# Minibinder design against a GIY-YIG domain-containing protein

The target is a GIY-YIG domain-containing protein from Bacillota.

Target sequence: MAQKKELRRQFEEVPIEAGIYEVQNTENQKIFIGKTPNLKTLNGMKHILNMGANNNKELQSDWNHFGQDAFIFTILEVLEKSDDPSFNEKRALEQMEEKWLSDKQPFGEHGYNRRPKA

Starting binder: SLEEEKEYLYELKIYFREAKQRLERMVERLKNMDADDEEESEERQEEAYKAYNYMEFLKEQIQIQKEKIKALQ

Computed backbone of the complex, before any changes:
Amino acid sequence: MAQKKELRRQFEEVPIEAGIYEVQNTENQKIFIGKTPNLKTLNGMKHILNMGANNNKELQSDWNHFGQDAFIFTILEVLEKSDDPSFNEKRALEQMEEKWLSDKQPFGEHGYNRRPKA
Amino acid sequence: SLEEEKEYLYELKIYFREAKQRLERMVERLKNMDADDEEESEERQEEAYKAYNYMEFLKEQIQIQKEKIKALQ
């Protein structure tokens, strides 16, 4: 019996929510603003940071230095999905990210995000 | 049957070991990625995050199966 395929199907059928999250370093108040198609992946992000494999080198460096307990993960906004044929989830998530980046300004000494080009 | 439930537990443990090994390979790939490809890097990280969640899902299934077997004894 193909029990492995059934397990994969069960896992894939769990509803997922896209959205914007914040990672705050409580030792220096720097923040990182991120977007994800699946907010349930934040535990995966924590694991990848613990393994030293996050692609944001400044965040990774501070994670290694201060330890995971110094960081708070907060969901800022959940993306409302639409059945409208013109709805583009990726674009909507990018626009939501732009809003939060503008609001929080997580750049330079204030955070870990790279400044947008132009 | 109890025998069937014990066999399923064994299979789940194999699946978990495979998922863990796959995640370990993805982590090594992430460590070695070229920084110039930011979009691909983001995609590979999301894949690794999902792979972690699947590994954790399998761990949970193992615990459920252990309790099921315990209840049958």

Nothing here has been assayed: all structures and binding effects are model predictions.

## Round 1

The starting binder, our first parent sequence, receives S41Q and Y54Q. S41 hydrogen-bonds to target N55, and Y54 lies against target R8 and F11. With these mutations in place, the binder is predicted to bind worse.

Q41 touches target N55 without the hydrogen bond, Q54 keeps only target F11, and binder K50 loses its salt bridge to target E12. Glutamine may be a poor substitute for both the short hydroxyl and the broad ring.

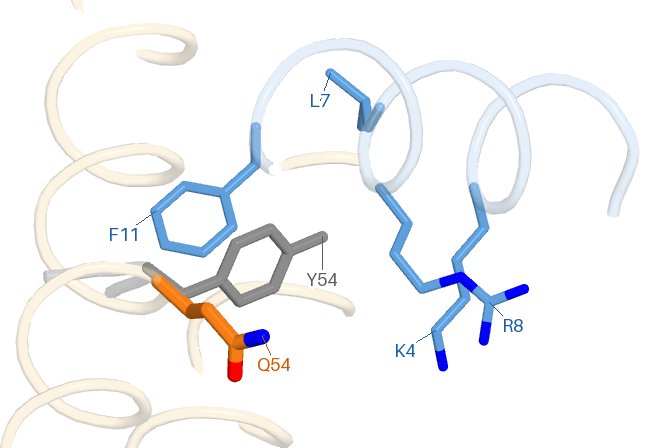
Y54Q (old side chain gray, new orange) beside target K4, L7, R8 and F11 (blue). Throughout, dashed lines are the polar contacts of just the one model drawn; the description keeps to bonds found in a majority of the models.

## Round 2

The mutations are S41Y, Q45K, Y52S and N53W. S41 and Q45 engage the target's A53–N55 loop, Y52 covers target N43, G44 and H47, and N53 meets target F11 and the K40 backbone. Should these be adopted, the target is expected to be held more weakly.

W53 reaches further, to target V14, I16 and N38, and Y41 bonds to the loop backbone. However, K45 and S52 make only glancing contacts, and binder K31 and E46 lose hydrogen bonds. The losses apparently outweigh the gains.

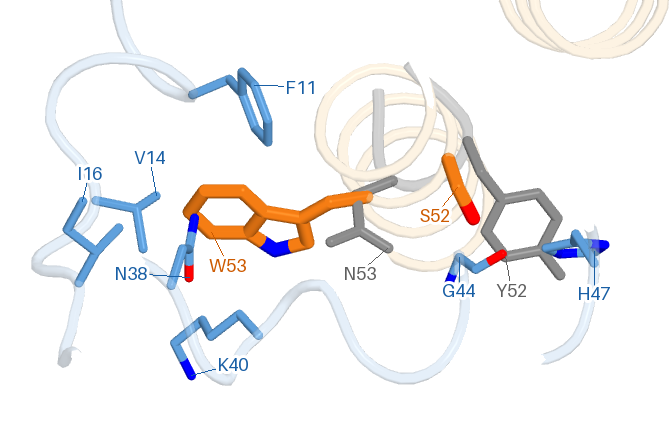
N53W and Y52S with target F11, V14, I16, K40 and H47.

## Round 3

This round combines L23Y, K31L, E38W and L58Y. L23 and L58 graze target H47 and L7 respectively, K31 bonds to the target M51 backbone, and E38 pairs with target R114. Predicted binding verdict: much worsened.

Both tyrosines gain contact, but L31 loses the hydrogen bond and W38 the salt bridge, while binder L12, A48 and K50 lose packing. Giving up those polar links may account for part of the cost.

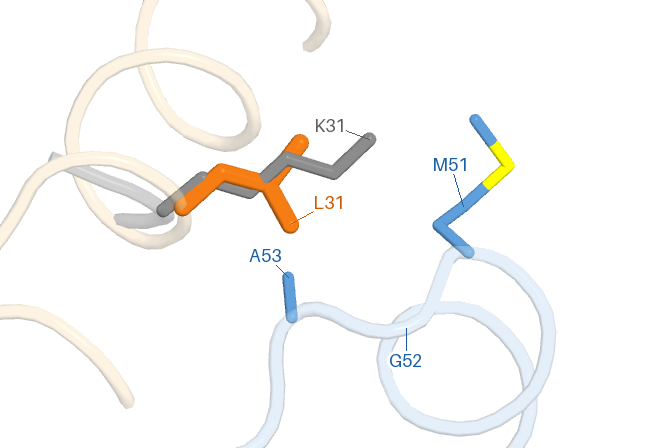
K31L beside target M51, G52 and A53.

## Round 4

E18R and F57N alter a salt bridge to target K4 and a ring resting on target L7 and F11. The thing to know about this pair is that it weakens the modelled interaction.

R18 finds no stable partner, and N57 only brushes target F11. Arginine is probably repelled by the lysine, and a small amide is ill suited to covering a hydrophobic patch.

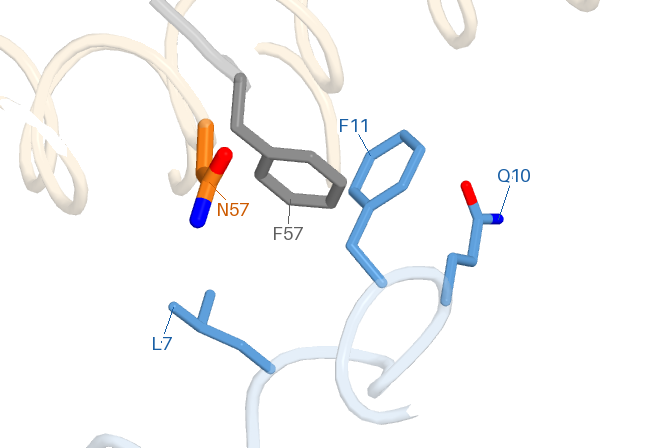
F57N beside target L7, Q10 and F11.

## Round 5

Next come Y15F, L30F, S41N and E46G. Y15 touches target K4 and L7, L30 touches target I48, and S41 and E46 hydrogen-bond to target N55 and T36 respectively. If we introduce all four, the prediction is much looser binding.

F15 keeps its partners, but F30 shifts to target A53, N41 loses its hydrogen bond and G46 has no lasting contact. Glycine may also destabilize the binder's second helix.

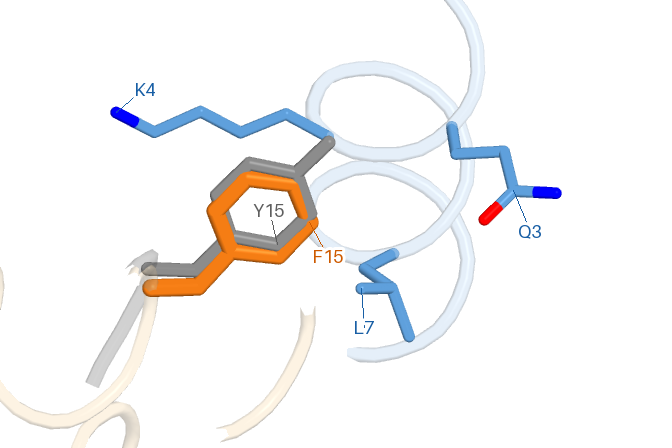
Y15F beside target Q3, K4 and L7.

## Round 6

L23V, L30Y and Y52G replace residues along one target helix: L23 skims its H47, L30 meets its I48, and Y52 spans its N43, G44 and H47. For this variant, we'd expect weaker binding than the parent sequence's.

V23 picks up target M51, but Y30 disengages and G52 scarcely reaches target G44. Removing the ring at binder position 52 likely leaves this helix poorly covered.

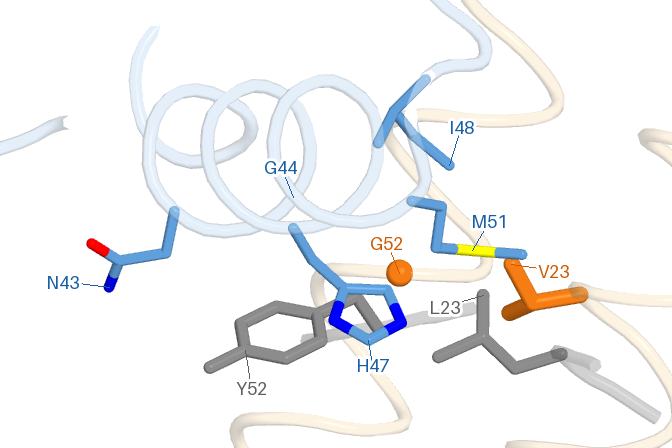
Y52G and L23V with target N43, G44, H47, I48 and M51.

## Round 7

A48R and F57I change a small residue against target I48 and the ring on target L7 and F11. With both in place, the binder is predicted to bind far worse.

The complex cannot be modelled reliably, so no contacts explain the result. A long, charged arginine may simply not fit where alanine sits.

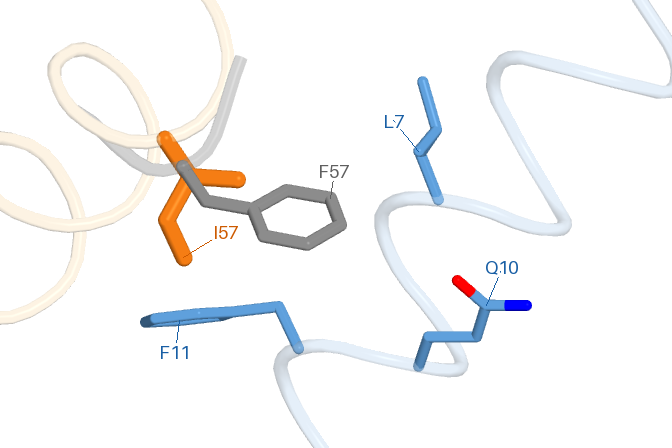
F57I with target L7, Q10 and F11.

## Round 8

The mutations are L23H, E42W, Y49I and N53I. L23 lies near target H47, E42 pairs with target K35, Y49 sits among target T41, G44, M45 and I48, and N53 meets target F11 and K40. Should the set be adopted, the predicted hold on the target is weaker.

H23 bonds to target H47, I49 retains the tyrosine's partners, and I53 touches target F11 and T41. W42 trades the salt bridge for a backbone hydrogen bond and packing. That trade could be costly, as could the packing lost by binder L12 and L30.

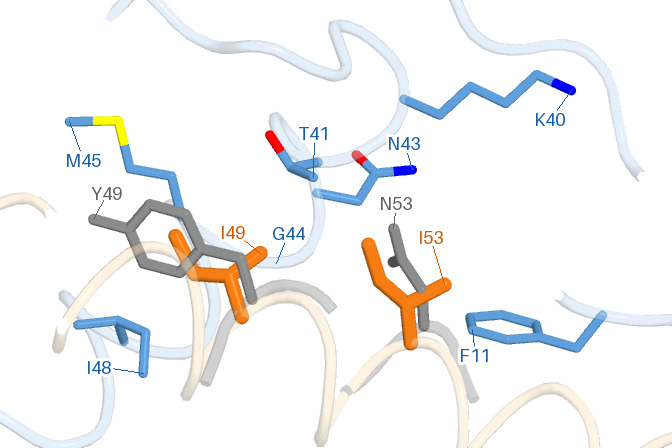
Y49I and N53I with target F11, T41, G44, M45 and I48.

## Round 9

K31M replaces a lysine touching target A53 and bonded to the M51 backbone, while Y52F removes a hydroxyl from the ring on target N43, G44 and H47. Computed binding verdict: worsened.

Both new residues keep their packing, but M31 cannot make the hydrogen bond. That is the visible loss, although the missing hydroxyl may also matter.

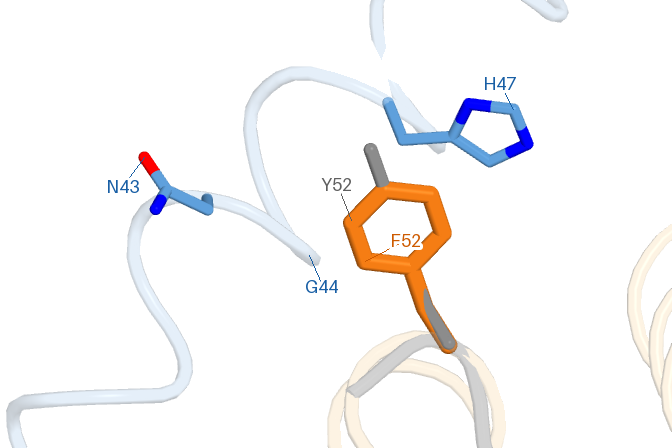
Y52F beside target N43, G44 and H47.

## Round 10

L23Q and L58Y replace leucines in light contact with target H47 and L7 respectively. The thing to know here is that the predicted interaction weakens greatly.

Q23 bonds to target H47 and Y58 settles against target L7, while binder L12 loses that same leucine and binder Q45 loses target N54. L12 also lets go in round 3, so Y58 may displace it. The contacts do not explain the size of the drop.

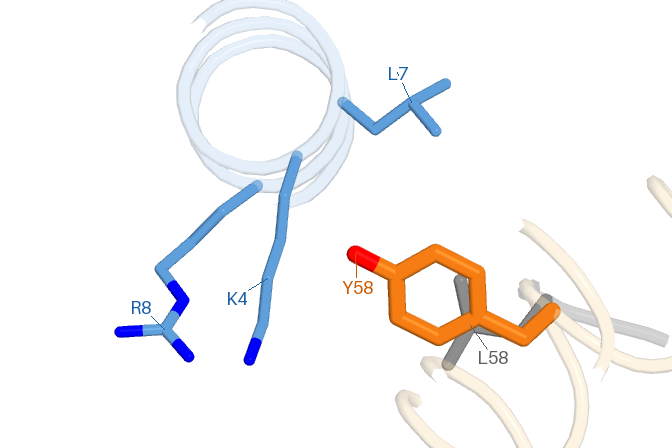
L58Y beside target K4, L7 and R8.

## Round 11

L23M changes the leucine near target H47, and F57I the ring spanning target L7 and F11. If we introduce both, we can expect much looser binding.

M23 gains packing with target H47, but I57 keeps only target F11, and binder L12 and Y15 also come off target L7. Hydrophobicity alone seems insufficient at binder position 57, where the ring may organize a whole cluster.

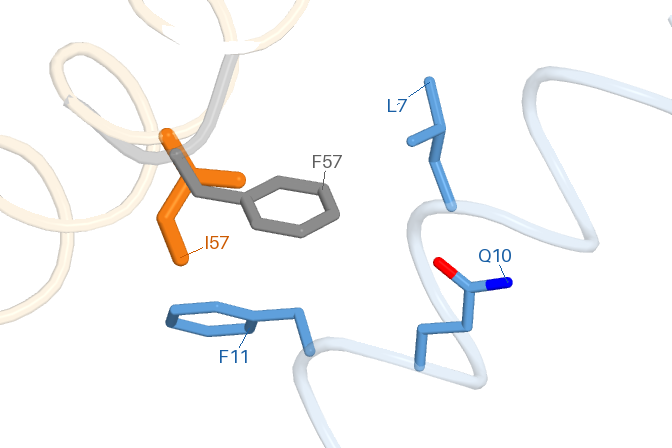
F57I beside target L7, Q10 and F11.

## Round 12

This round makes V27R, L30F, E46H and Y49Q. V27 and L30 touch target M51 and I48 respectively, E46 meets target T36 and P37, and Y49 lies along the target's T41–I48 stretch. For this variant, we'd expect binding far weaker than the parent sequence's.

No trustworthy binding arrangement emerges. Placing charged and polar side chains against largely nonpolar partners is a possible cause.

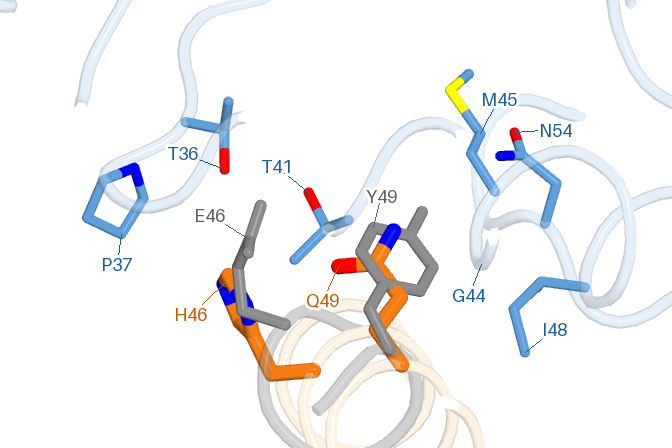
Y49Q and E46H with target T36, P37, T41, M45 and I48.

## Round 13

E46Q, Y49M and N53L all fall on the binder's second helix. E46 bonds to target T36, Y49 touches target T41, G44, M45 and I48, and N53 meets target F11 and the K40 backbone. With these in place, the binder is predicted to bind better, and it becomes the parent sequence.

Q46 keeps its hydrogen bond and M49 its packing partners. L53 gives up the backbone bond and nestles against target F11, K40 and T41. Flexible methionine and nonpolar leucine may fit this surface more comfortably, though no single mutation can take the credit.

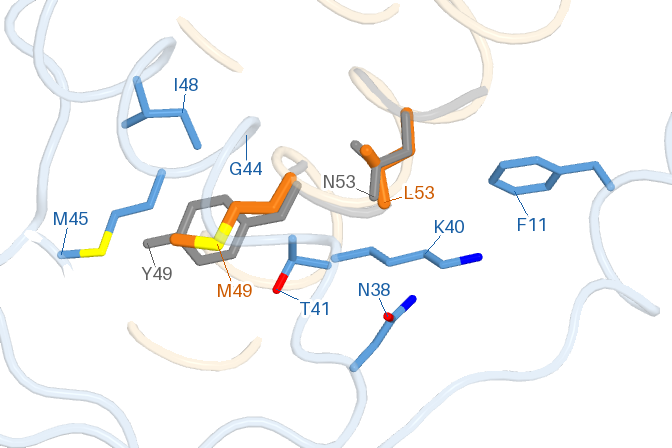
Y49M and N53L with target F11, K40, T41, M45 and I48.

## Round 14

E38L and F57D alter the salt bridge to target R114 and the ring on target L7 and F11. Should they be adopted, the target is predicted to be held more weakly.

L38 touches target R114 without charge pairing. D57 gains a salt bridge to target R9 but leaves target L7, as does binder L12. The new charge pair apparently cannot repay those losses.

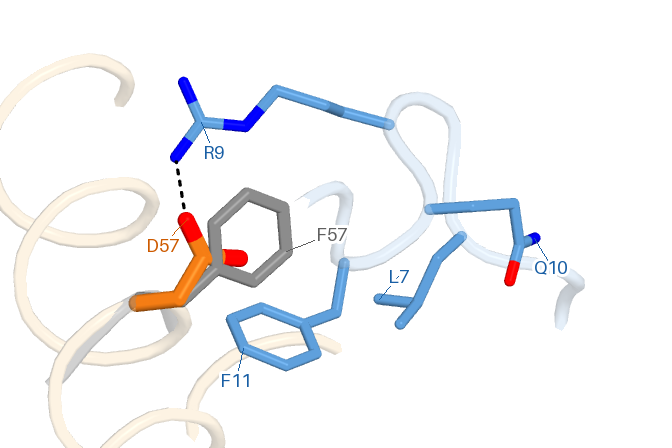
F57D beside target L7, R9, Q10 and F11.

## Round 15

E11G changes a first-helix residue that just reaches target Q3, and A35N a loop residue with no regular partner. Predicted binding verdict: improved. Both join the parent sequence.

N35 touches target N55 and bonds to its backbone, while G11 only skims target M1 and A2. The added bond is a plausible reason, but glycine could also make room for the target's N-terminus.

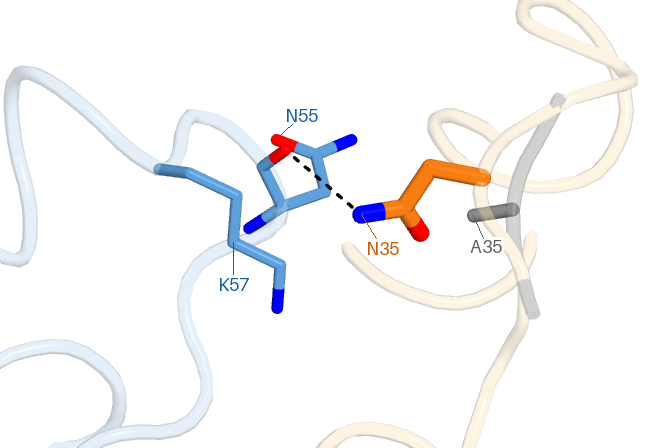
A35N beside target N55 and K57.

## Round 16

The mutations are E18W, L23E and A48M. E18 pairs with target K4, while L23 and A48 lightly touch target H47 and I48 respectively. The thing to know about this trio is that it sharply weakens the computed interaction.

E23 bonds to target H47 and M48 presses against target I48, but W18 loses the salt bridge and binder Q45 loses target A53 and N54. The missing charge pair and extra bulk at binder position 48 may both contribute.

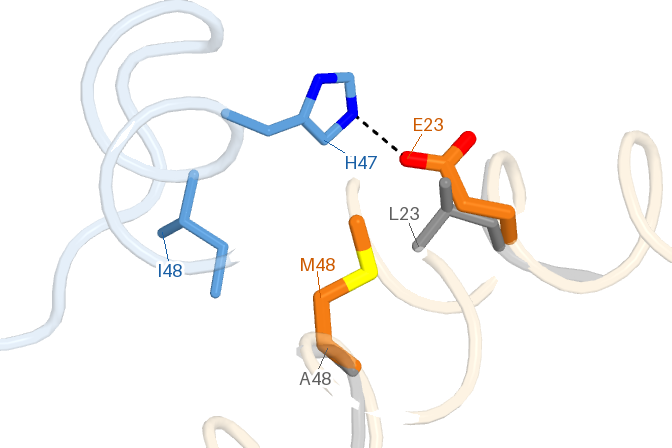
A48M and L23E beside target H47 and I48.

## Round 17

This round combines L23V, R44K, K50E and L58F. L23 and L58 graze target H47 and L7, R44 has no consistent partner, and K50 touches target F11 and pairs with target E12. If we introduce all four, the prediction is tighter binding, so they enter the parent sequence.

V23 and K44 remain peripheral. E50 drops the salt bridge and rests on target T41, F58 packs against target L7, and binder E42 regains its salt bridge to target K35. Fuller coverage of target L7 may help. Tyrosine reaches it too in rounds 3 and 10, so its hydroxyl may be unwelcome, though the accompanying mutations differ.

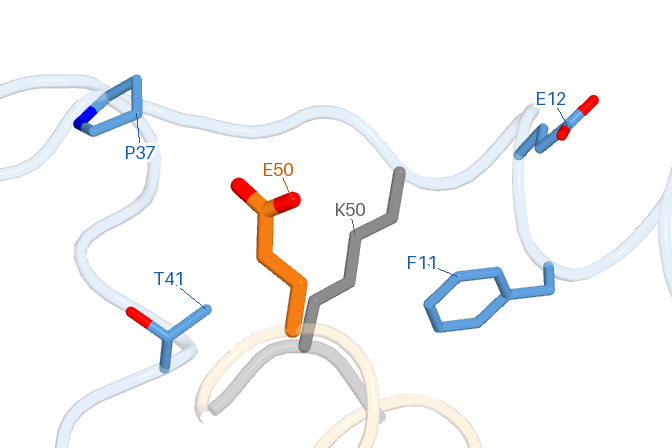
K50E with target F11, E12, P37 and T41.

## Round 18

The mutations are L12V, M49L and Y52A. L12 touches target A2 and L7, M49 target T41, G44 and M45, and Y52 target N43, G44 and H47. For this variant, we'd expect binding far weaker than the parent sequence's.

V12 makes only faint contacts, L49 swaps target G44 for I48, and A52 retains only target G44. The shorter side chains at binder positions 12 and 52 probably leave gaps.

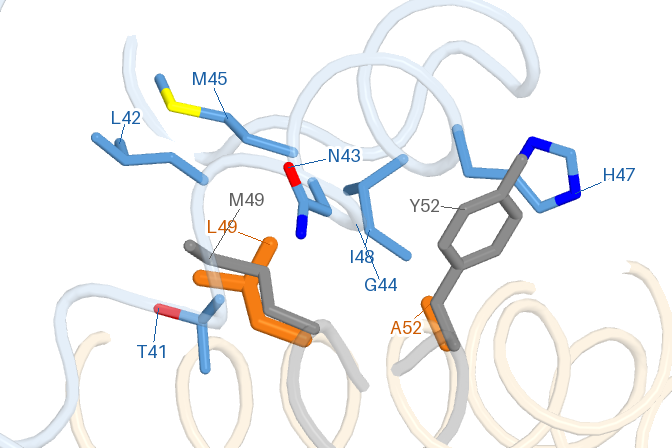
M49L and Y52A with target T41, N43, G44, M45, H47 and I48.

## Final design and target preferences

The best design comes from round 17 and is predicted to bind far better than the start. It carries E11G, L23V, A35N, R44K, E46Q, Y49M, K50E, N53L and L58F.

Final sequence: SLEEEKEYLYGLKIYFREAKQRVERMVERLKNMDNDDEEESEEKQQEAMEAYLYMEFFKEQIQIQKEKIKALQ

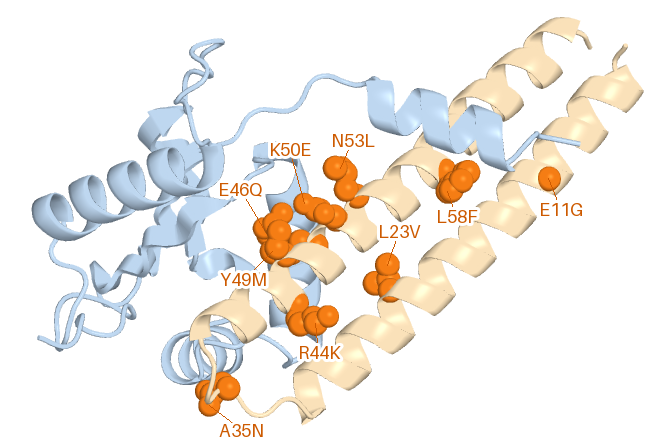
The final complex, with the target pale blue, the binder pale orange and mutated side chains as orange spheres.

The predictions favor hydrophobic cover over target L7 and F11, supplied by binder L12, Y15, L53, Y54, F57 and F58. Along the target's T41–M51 helix, they favor nonpolar binder residues V27, L30 and M49, the ring of Y52, and a small residue at 48.

Around that core, the models favor binder glutamates 18, 38, 39 and 42 facing target K4, R114, K90 and K35 respectively. Hydrogen bonds run from binder K31 to the target M51 backbone, from S41 and Q45 to target N55, and from Q46 to target T36 and T41. The bond from binder N35 does not persist in the final model.

Because mutations always come in groups, individual assignments remain inferences. Still, the predictions disfavor replacing binder F57, shrinking Y52, enlarging A48, putting aromatics at 30 or tyrosine at 58, and trading the glutamates' salt bridges for bulk.